The binder covers a patch of large ribosomal subunit protein uL16 where a helix bearing charged side chains meets strands and loops with exposed aromatic rings. It is a 63-residue minibinder, and it faces this surface with its first two helices and the loop between them.

Target sequence: MLLQPKRTKFRKMHKGRNRGTKVNDNISFGQFALKAISRGRLKSCQIEAARRAISRAIKRQGKIWIRVFPDKPITKKPLEVRMGKGKGNVEYWVALIQPGKILYEINGVPKELAYNAFKLGASKLPVKTTLIGR

Starting binder sequence: SEEMDEMIARIDHFFEMVALPFEPDFVLDMAESAVELRIDDPDDRQELFDFARERYEEKKAQQ

Predicted structure:
């Protein structure tokens, strides 16, 4: 008799996604966005490092949105020990990135500052990126 | 509603992520961005923002 009410819902959420088809080519909130042009995985610490670099570069003059969320657990289990129980412990969390996915958006800064901020943020990420504007 | 319950659970998940010493400011930004991406109703957004900020204040007080 196991009590895991919120855990079960959260797993279904990973499968059941929000209702709209994701269109990752368009900016939703800001004037400028950092877009992935290669495929990869972003660890939660990489997402944080990039956010910090962007935020510092714009000196908190504008607003930043995070468009990627590290929802996928990566486990490590001692397979060489004994087998008998379920999954191993979560070691870290990642976001799975497809080319065309928007990673960050910013508003309230001129284009030159946005470009510099995103260049610094991109240096923290393991995927190739480009700046887009609207 | 089920959509609100799912967002509450997701916000809790962000603040309870294991094994990394995240800045509470980063987790709050992530949670609020996720709310804006999924929830259109401004009253529902405000309820979720308030919840996320309460979790943020709890985490800051623990540090």
């Amino acid at each position: 008799m196991l009590l895991q009410p919120k855990r079960t819902k959260f797993r279904k959420m990973h499968k059941g996604r929000n209702r709209g088809t994701k269109v990752n080519d368009n900016i939703s909130f800001g004037q400028f966005a950092l877009k992935a042009i290669s495929r990869g995985r972003l660890k939660s610490c990489q997402i944080e490092a990039a956010r910090r670099a962007i935020s510092r570069a714009i000196k908190r003059q504008g607003k930043i949105w995070i468009r990627v969320f590290p929802d996928k657990p990566i486990t490590k289990k001692p397979l060489e020990v004994r087998m008998g129980k379920g999954k191993g412990n979560v070691e870290y969390w990642v976001a799975l990135i497809q080319p065309g996915k928007i990673l960050y958006e910013i508003n309230g800064v001129p284009k030159e500052l946005a470009y510099n901020a995103f260049k610094l943020g991109a240096s923290k990420l393991p995927v190739k990126t480009t700046l887009i504007g609207r | 509603s089920e959509e609100m319950d799912e967002m509450i659970a997701r916000i809790d998940h962000f603040f309870e992520m294991v094994a990394l010493p995240f800045e509470p400011d980063f987790v709050l930004d992530m949670a609020e961005s996720a709310v804006e991406l999924r929830i259109d109703d401004p009253d529902d957004r405000q309820e979720l923002f308030d919840f996320a900020r309460e979790r943020y204040e709890e985490k800051k007080a623990q540090q």

All structures and binding effects here are computed, and would need experiments to confirm them. Each variant is made from the running best, initially the starting design, and its mutations carry forward only if it improves on that design.

## Variant 1: F22L

Binder F22 lies in the loop and has no lasting contact with the target. Does F22L retain, exceed or fall short of the binding of the running best?

It is predicted to fall far short. The binder can no longer be placed reliably on the target, and the contacts do not explain why.

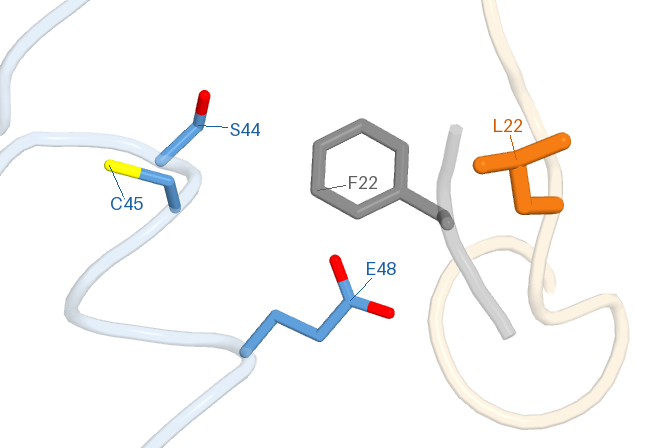
F22L beside target S44, C45 and E48, with the old side chain gray, the new one orange and target residues blue. Each close-up shows one of several predicted models, with close polar atoms joined by dashes; the text follows the consensus of the predictions, so the two can differ.

## Variant 2: P21G

The neighbouring loop residue, binder P21, also lacks a steady target partner. What consequence does P21G have for binding?

Predicted binding weakens, and the bound arrangement becomes uncertain. Glycine frees a backbone that proline restrains, which may be unhelpful in this particular loop sequence.

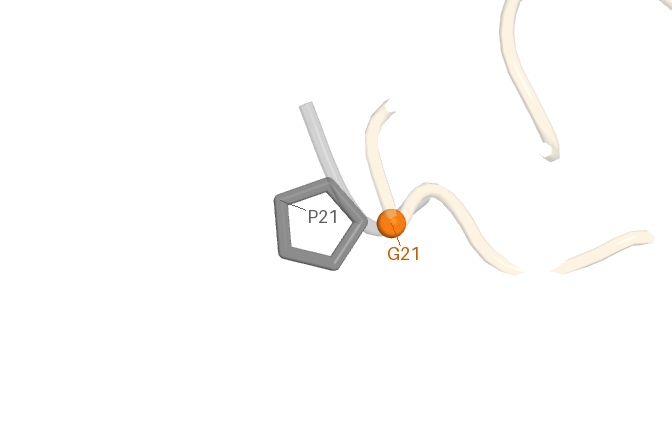
P21G, with no target residue near enough to draw.

## Variant 3: R10N/D29W

In the binder's first helix, R10 rests against target M13 and F69 and forms a salt bridge with target D71. In its second, D29 pairs with target R51. Would R10N/D29W be a stronger or a weaker candidate?

Much weaker, by prediction, with no dependable placement. Removing both charge pairs is a plausible cause, though the two effects cannot be separated.

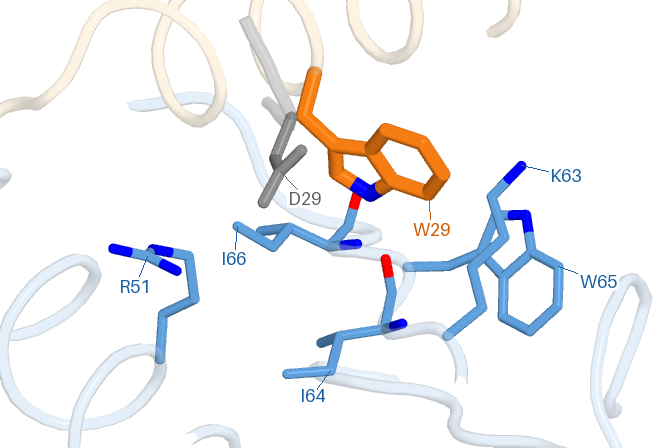
D29W with target R51, K63, I64, W65 and I66.

## Variant 4: R38I

Binder R38, in the second helix, makes no consistent target contact. Does R38I match, surpass or trail the running best?

It trails in predicted binding and finds no clear position on the target. No lost contact accounts for this.

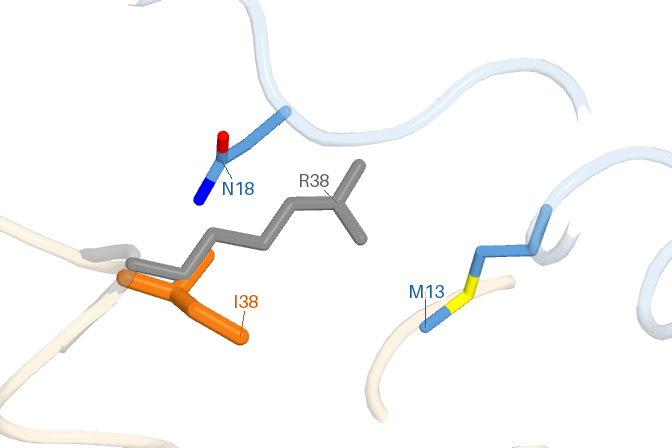
R38I laid onto the earlier design's pose, with target M13 and N18.

## Variant 5: F26E

Binder F26 reaches from the second helix to nestle among target I47, E48, R51 and I66. What does F26E do to binding?

Computed binding becomes far weaker, and the docking is unresolved. The isoleucines and the carbon stems of the charged residues probably want a nonpolar partner, whereas glutamate brings a negative charge near target E48.

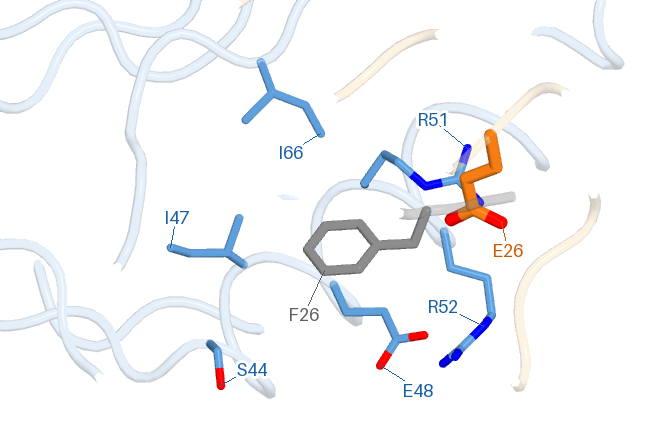
F26E laid onto the earlier design's pose, with target I47, E48, R51 and I66.

## Variant 6: A19R

Binder A19, in the first helix, only grazes target E91. Would A19R make a stronger or a weaker candidate?

Neither; the prediction is about the same, so alanine stays. The binder shifts and its H13 gains a hydrogen bond to the backbone of target P70, but the arginine finds no lasting partner. A nearby opposite charge does not guarantee a salt bridge.

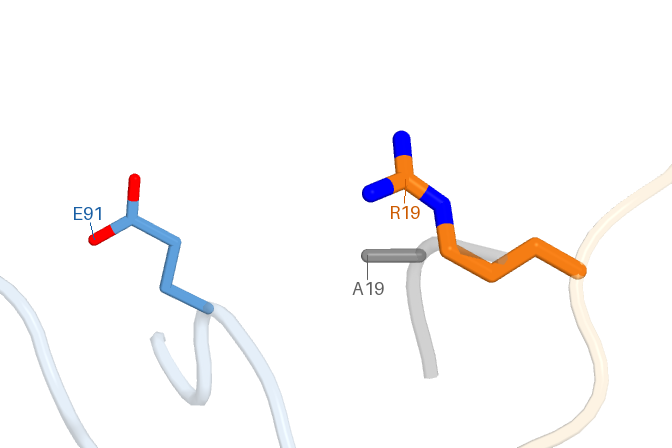
A19R near target E91, with the old binder laid onto the new pose.

## Variant 7: F14R/F26N

Binder F14, in the first helix, leans on target F69, while binder F26 meets target I47, E48, R51 and I66. Does F14R/F26N retain, exceed or fall short of the binding of the running best?

It falls far short in the prediction, with no trustworthy bound structure. Exchanging both rings for polar groups likely strips away hydrophobic packing, although neither mutation can be singled out.

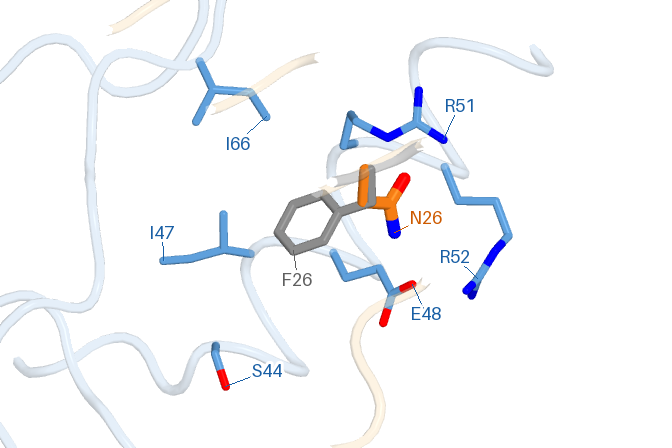
F26N laid onto the earlier design's pose, with target I47, E48, R51 and I66.

## Variant 8: A34I

Binder A34 sets its methyl group against target F69 from the second helix. How does A34I affect binding?

Modelled binding drops sharply, and the binder has no settled placement. A branched side chain may be too bulky where the helix passes so close to the ring.

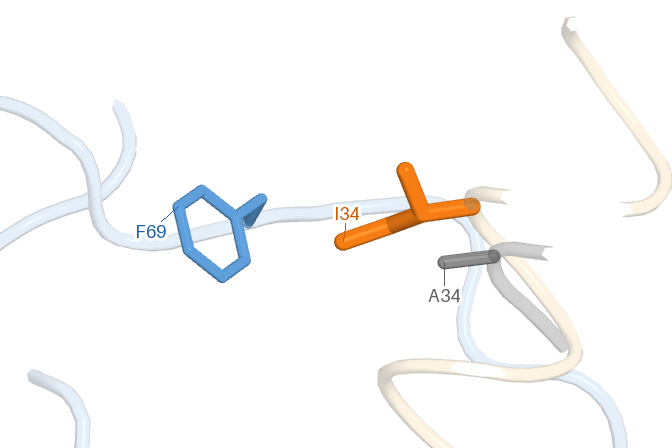
A34I beside target F69.

## Variant 9: R10F/E36L

Binder R10 touches target M13 and F69 and pairs with D71. Binder E36, in the second helix, lies against target F29 and hydrogen-bonds to W65. Is R10F/E36L a stronger or a weaker candidate?

Weaker, the prediction suggests, and its position is uncertain. Neither replacement can make the original polar interaction, so either or both may be responsible.

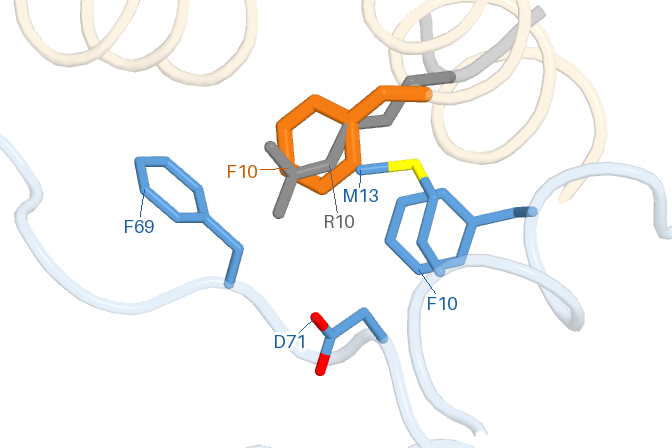
Binder R10F with target F10, M13, F69 and D71.

## Variant 10: I8R/F22L

Neither binder I8, in the first helix, nor binder F22, in the loop, steadily touches the target. Does I8R/F22L match, surpass or trail the running best?

It surpasses it by a wide predicted margin and becomes the running best. The binder shifts, its L22 settles against target S44 and E48, and its E23 no longer holds a negative charge close to that of E48. Added packing and reduced repulsion may both help. Since F22L alone fares badly, the gain requires I8R in this pairing, yet R8 has no steady target contact to explain its role.

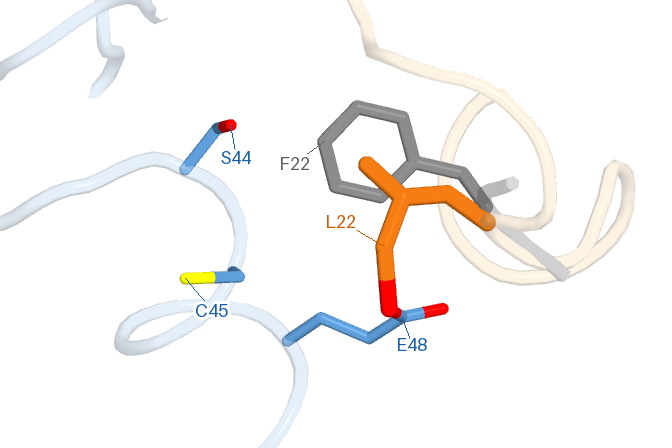
F22L with target S44, C45 and E48.

## Variant 11: L37F

With I8R/F22L in place, binder L37 in the second helix fits against target F29, R67 and F69. What consequence does L37F have?

Binding is predicted to become much weaker, with no reliable docking. Despite the aromatic neighbours, a larger, rigid ring may not fit the space that leucine occupies.

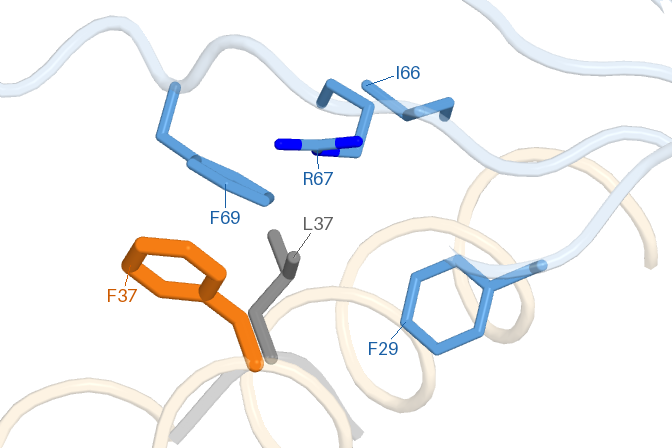
L37F laid onto the earlier design's pose, with target F29, I66, R67 and F69.

## Variant 12: E36L

Binder E36 still touches target F29 and accepts a hydrogen bond from W65. Would E36L give a stronger or a weaker candidate?

A far weaker one, as computed. Leucine keeps the F29 contact but loses the hydrogen bond, which is the likely cost. Elsewhere, binder E23 trades a backbone hydrogen bond to target E48 for a salt bridge with target R52, apparently without making up the loss.

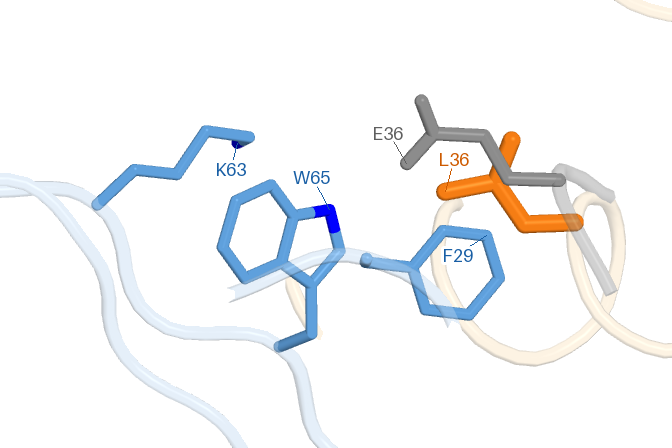
E36L with target F29, K63 and W65.

## Variant 13: H13M

Binder H13, in the first helix, rests on target W93. Does H13M retain, exceed or fall short of the binding of the running best?

It is predicted to exceed it, and H13M is carried forward. Methionine keeps the W93 contact and also reaches target D71. A flexible, unbranched chain may follow this surface better than the histidine ring does.

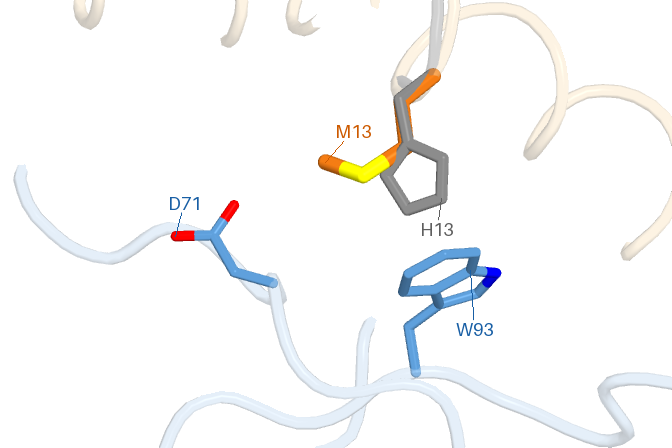
H13M with target D71 and W93, the old binder laid onto the new pose.

## Variant 14: R10F

Binder R10 now lies along target F69 and forms its salt bridge with D71. What does R10F do to binding?

Expected binding weakens greatly. Phenylalanine still meets F69, but the salt bridge disappears and the binder shifts. Arginine probably suits this spot because it offers both a surface for the ring and a positive charge near the aspartate.

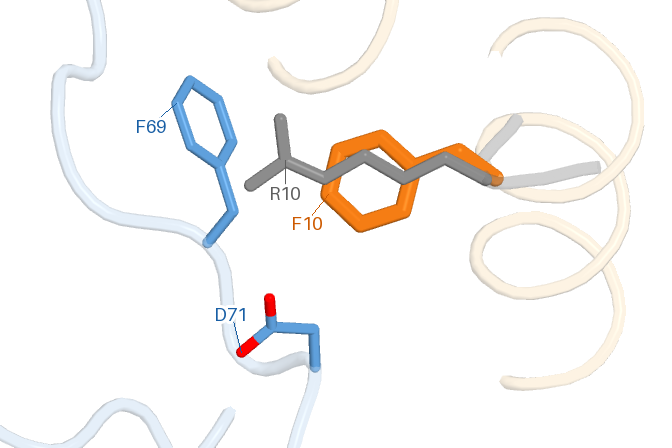
R10F with target F69 and D71.

## Variant 15: P21G

In the running best, binder P21 just brushes target E48 from the loop. Would P21G be a stronger or a weaker candidate here?

Stronger, by prediction, and it becomes the running best. Glycine also only brushes E48, so the contacts offer no explanation. The same mutation sets the starting design back; perhaps extra loop freedom helps only alongside the mutations adopted since, which include the adjacent F22L.

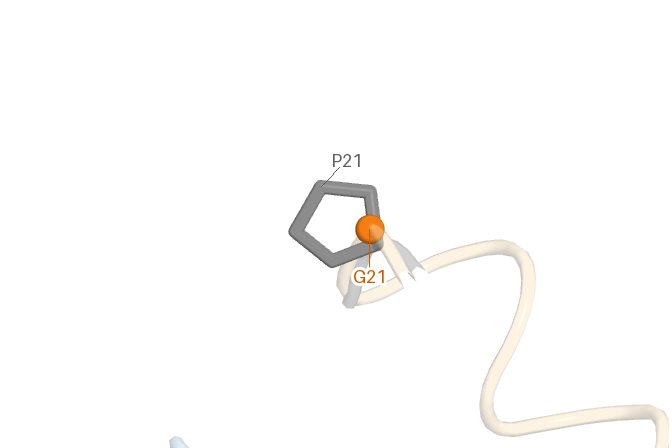
P21G, with no target residue close enough to show.

## Variant 16: M17F

Binder M17, in the first helix, lies against target P70 and W93. Does M17F match, surpass or trail the running best?

It trails in computed binding. Phenylalanine touches the same residues, and binder L37 gains contact with target F69, so lost partners are not the cause. The rigid ring may simply fit less comfortably than a flexible chain.

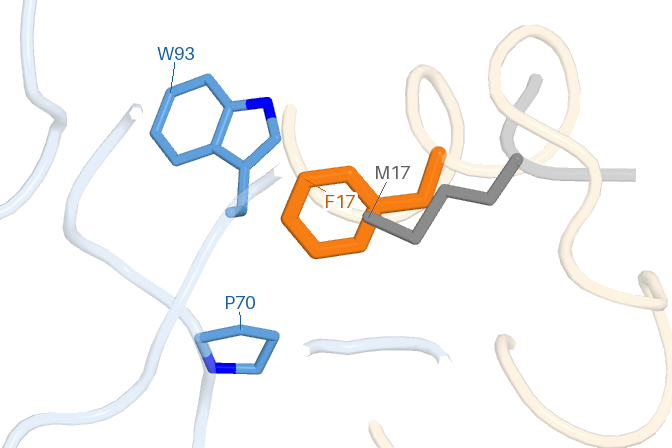
M17F with target P70 and W93.

## Variant 17: M13Q

Binder M13 now has target W93 as its only steady partner. How does M13Q affect binding?

Predicted binding is essentially unchanged, and methionine stays. Glutamine also rests on W93, suggesting that length and flexibility matter more here than a strictly nonpolar tip.

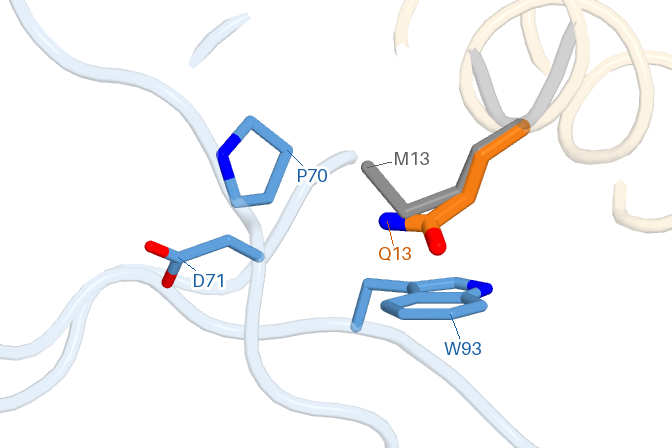
Binder M13Q with target P70, D71 and W93.

## Variant 18: M17K/D29S

Binder M17 contacts target P70 and W93, and binder D29 forms a salt bridge with target R51. Is M17K/D29S a stronger or a weaker candidate?

Neither; it is modelled as roughly equivalent and is not adopted. Lysine meets P70 and W93, presumably through its carbon chain, while serine touches R51 and hydrogen-bonds to it. Binder L37 also gains contact with target F69. Each replacement may be adequate, or a gain from one may hide a loss from the other.

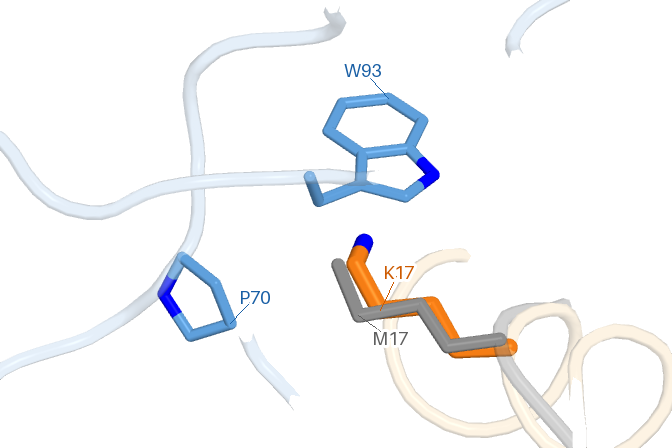
M17K with target P70 and W93.

## What the target wants

The best design overall is I8R/H13M/P21G/F22L, which is predicted to bind far better than the start and has a confidently modelled interface.

Final binder sequence: SEEMDEMRARIDMFFEMVALGLEPDFVLDMAESAVELRIDDPDDRQELFDFARERYEEKKAQQ

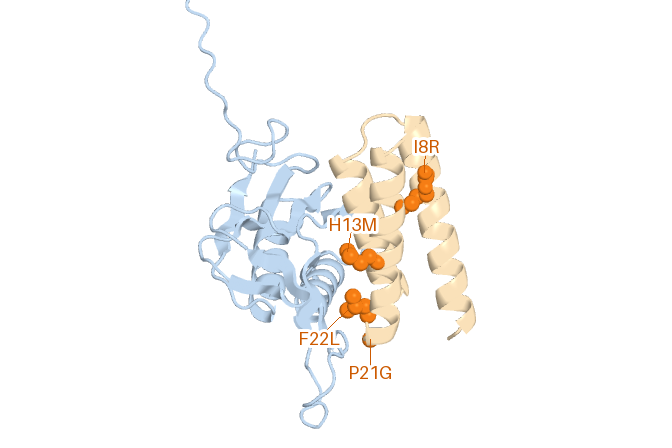
The final complex, with the target pale blue, the binder pale orange and the side chains that differ from the start as orange spheres.

The predictions favor a binder that surrounds target F69, using binder R10, F14, M30, S33 and a small A34. S33 also hydrogen-bonds to the backbone of target I66. Binder F26 supplies a nonpolar ring between the target helix and I66, and binder L37 covers target F29 and R67. Against target W93, flexible, unbranched chains are favored at binder positions 13 and 17, with some room for polar tips.

Among polar side chains, the predictions favor binder E36 for its hydrogen bond to target W65, and arginine at binder position 10, although its salt bridge to target D71 is not steady in the final model. Binder D29 pairs with target R51, and serine is tolerated there alongside M17K. In the binder loop, L22 against target S44 and E48 is favored together with R8, and G21 only in the later sequence, so loop mutations need judging in context.

The predictions argue against negative charge at binder position 26, polar replacements at 14 and 26 together, added bulk at 34 or 37, phenylalanine at 10 or 17, and nonpolar replacements at 36 or 38.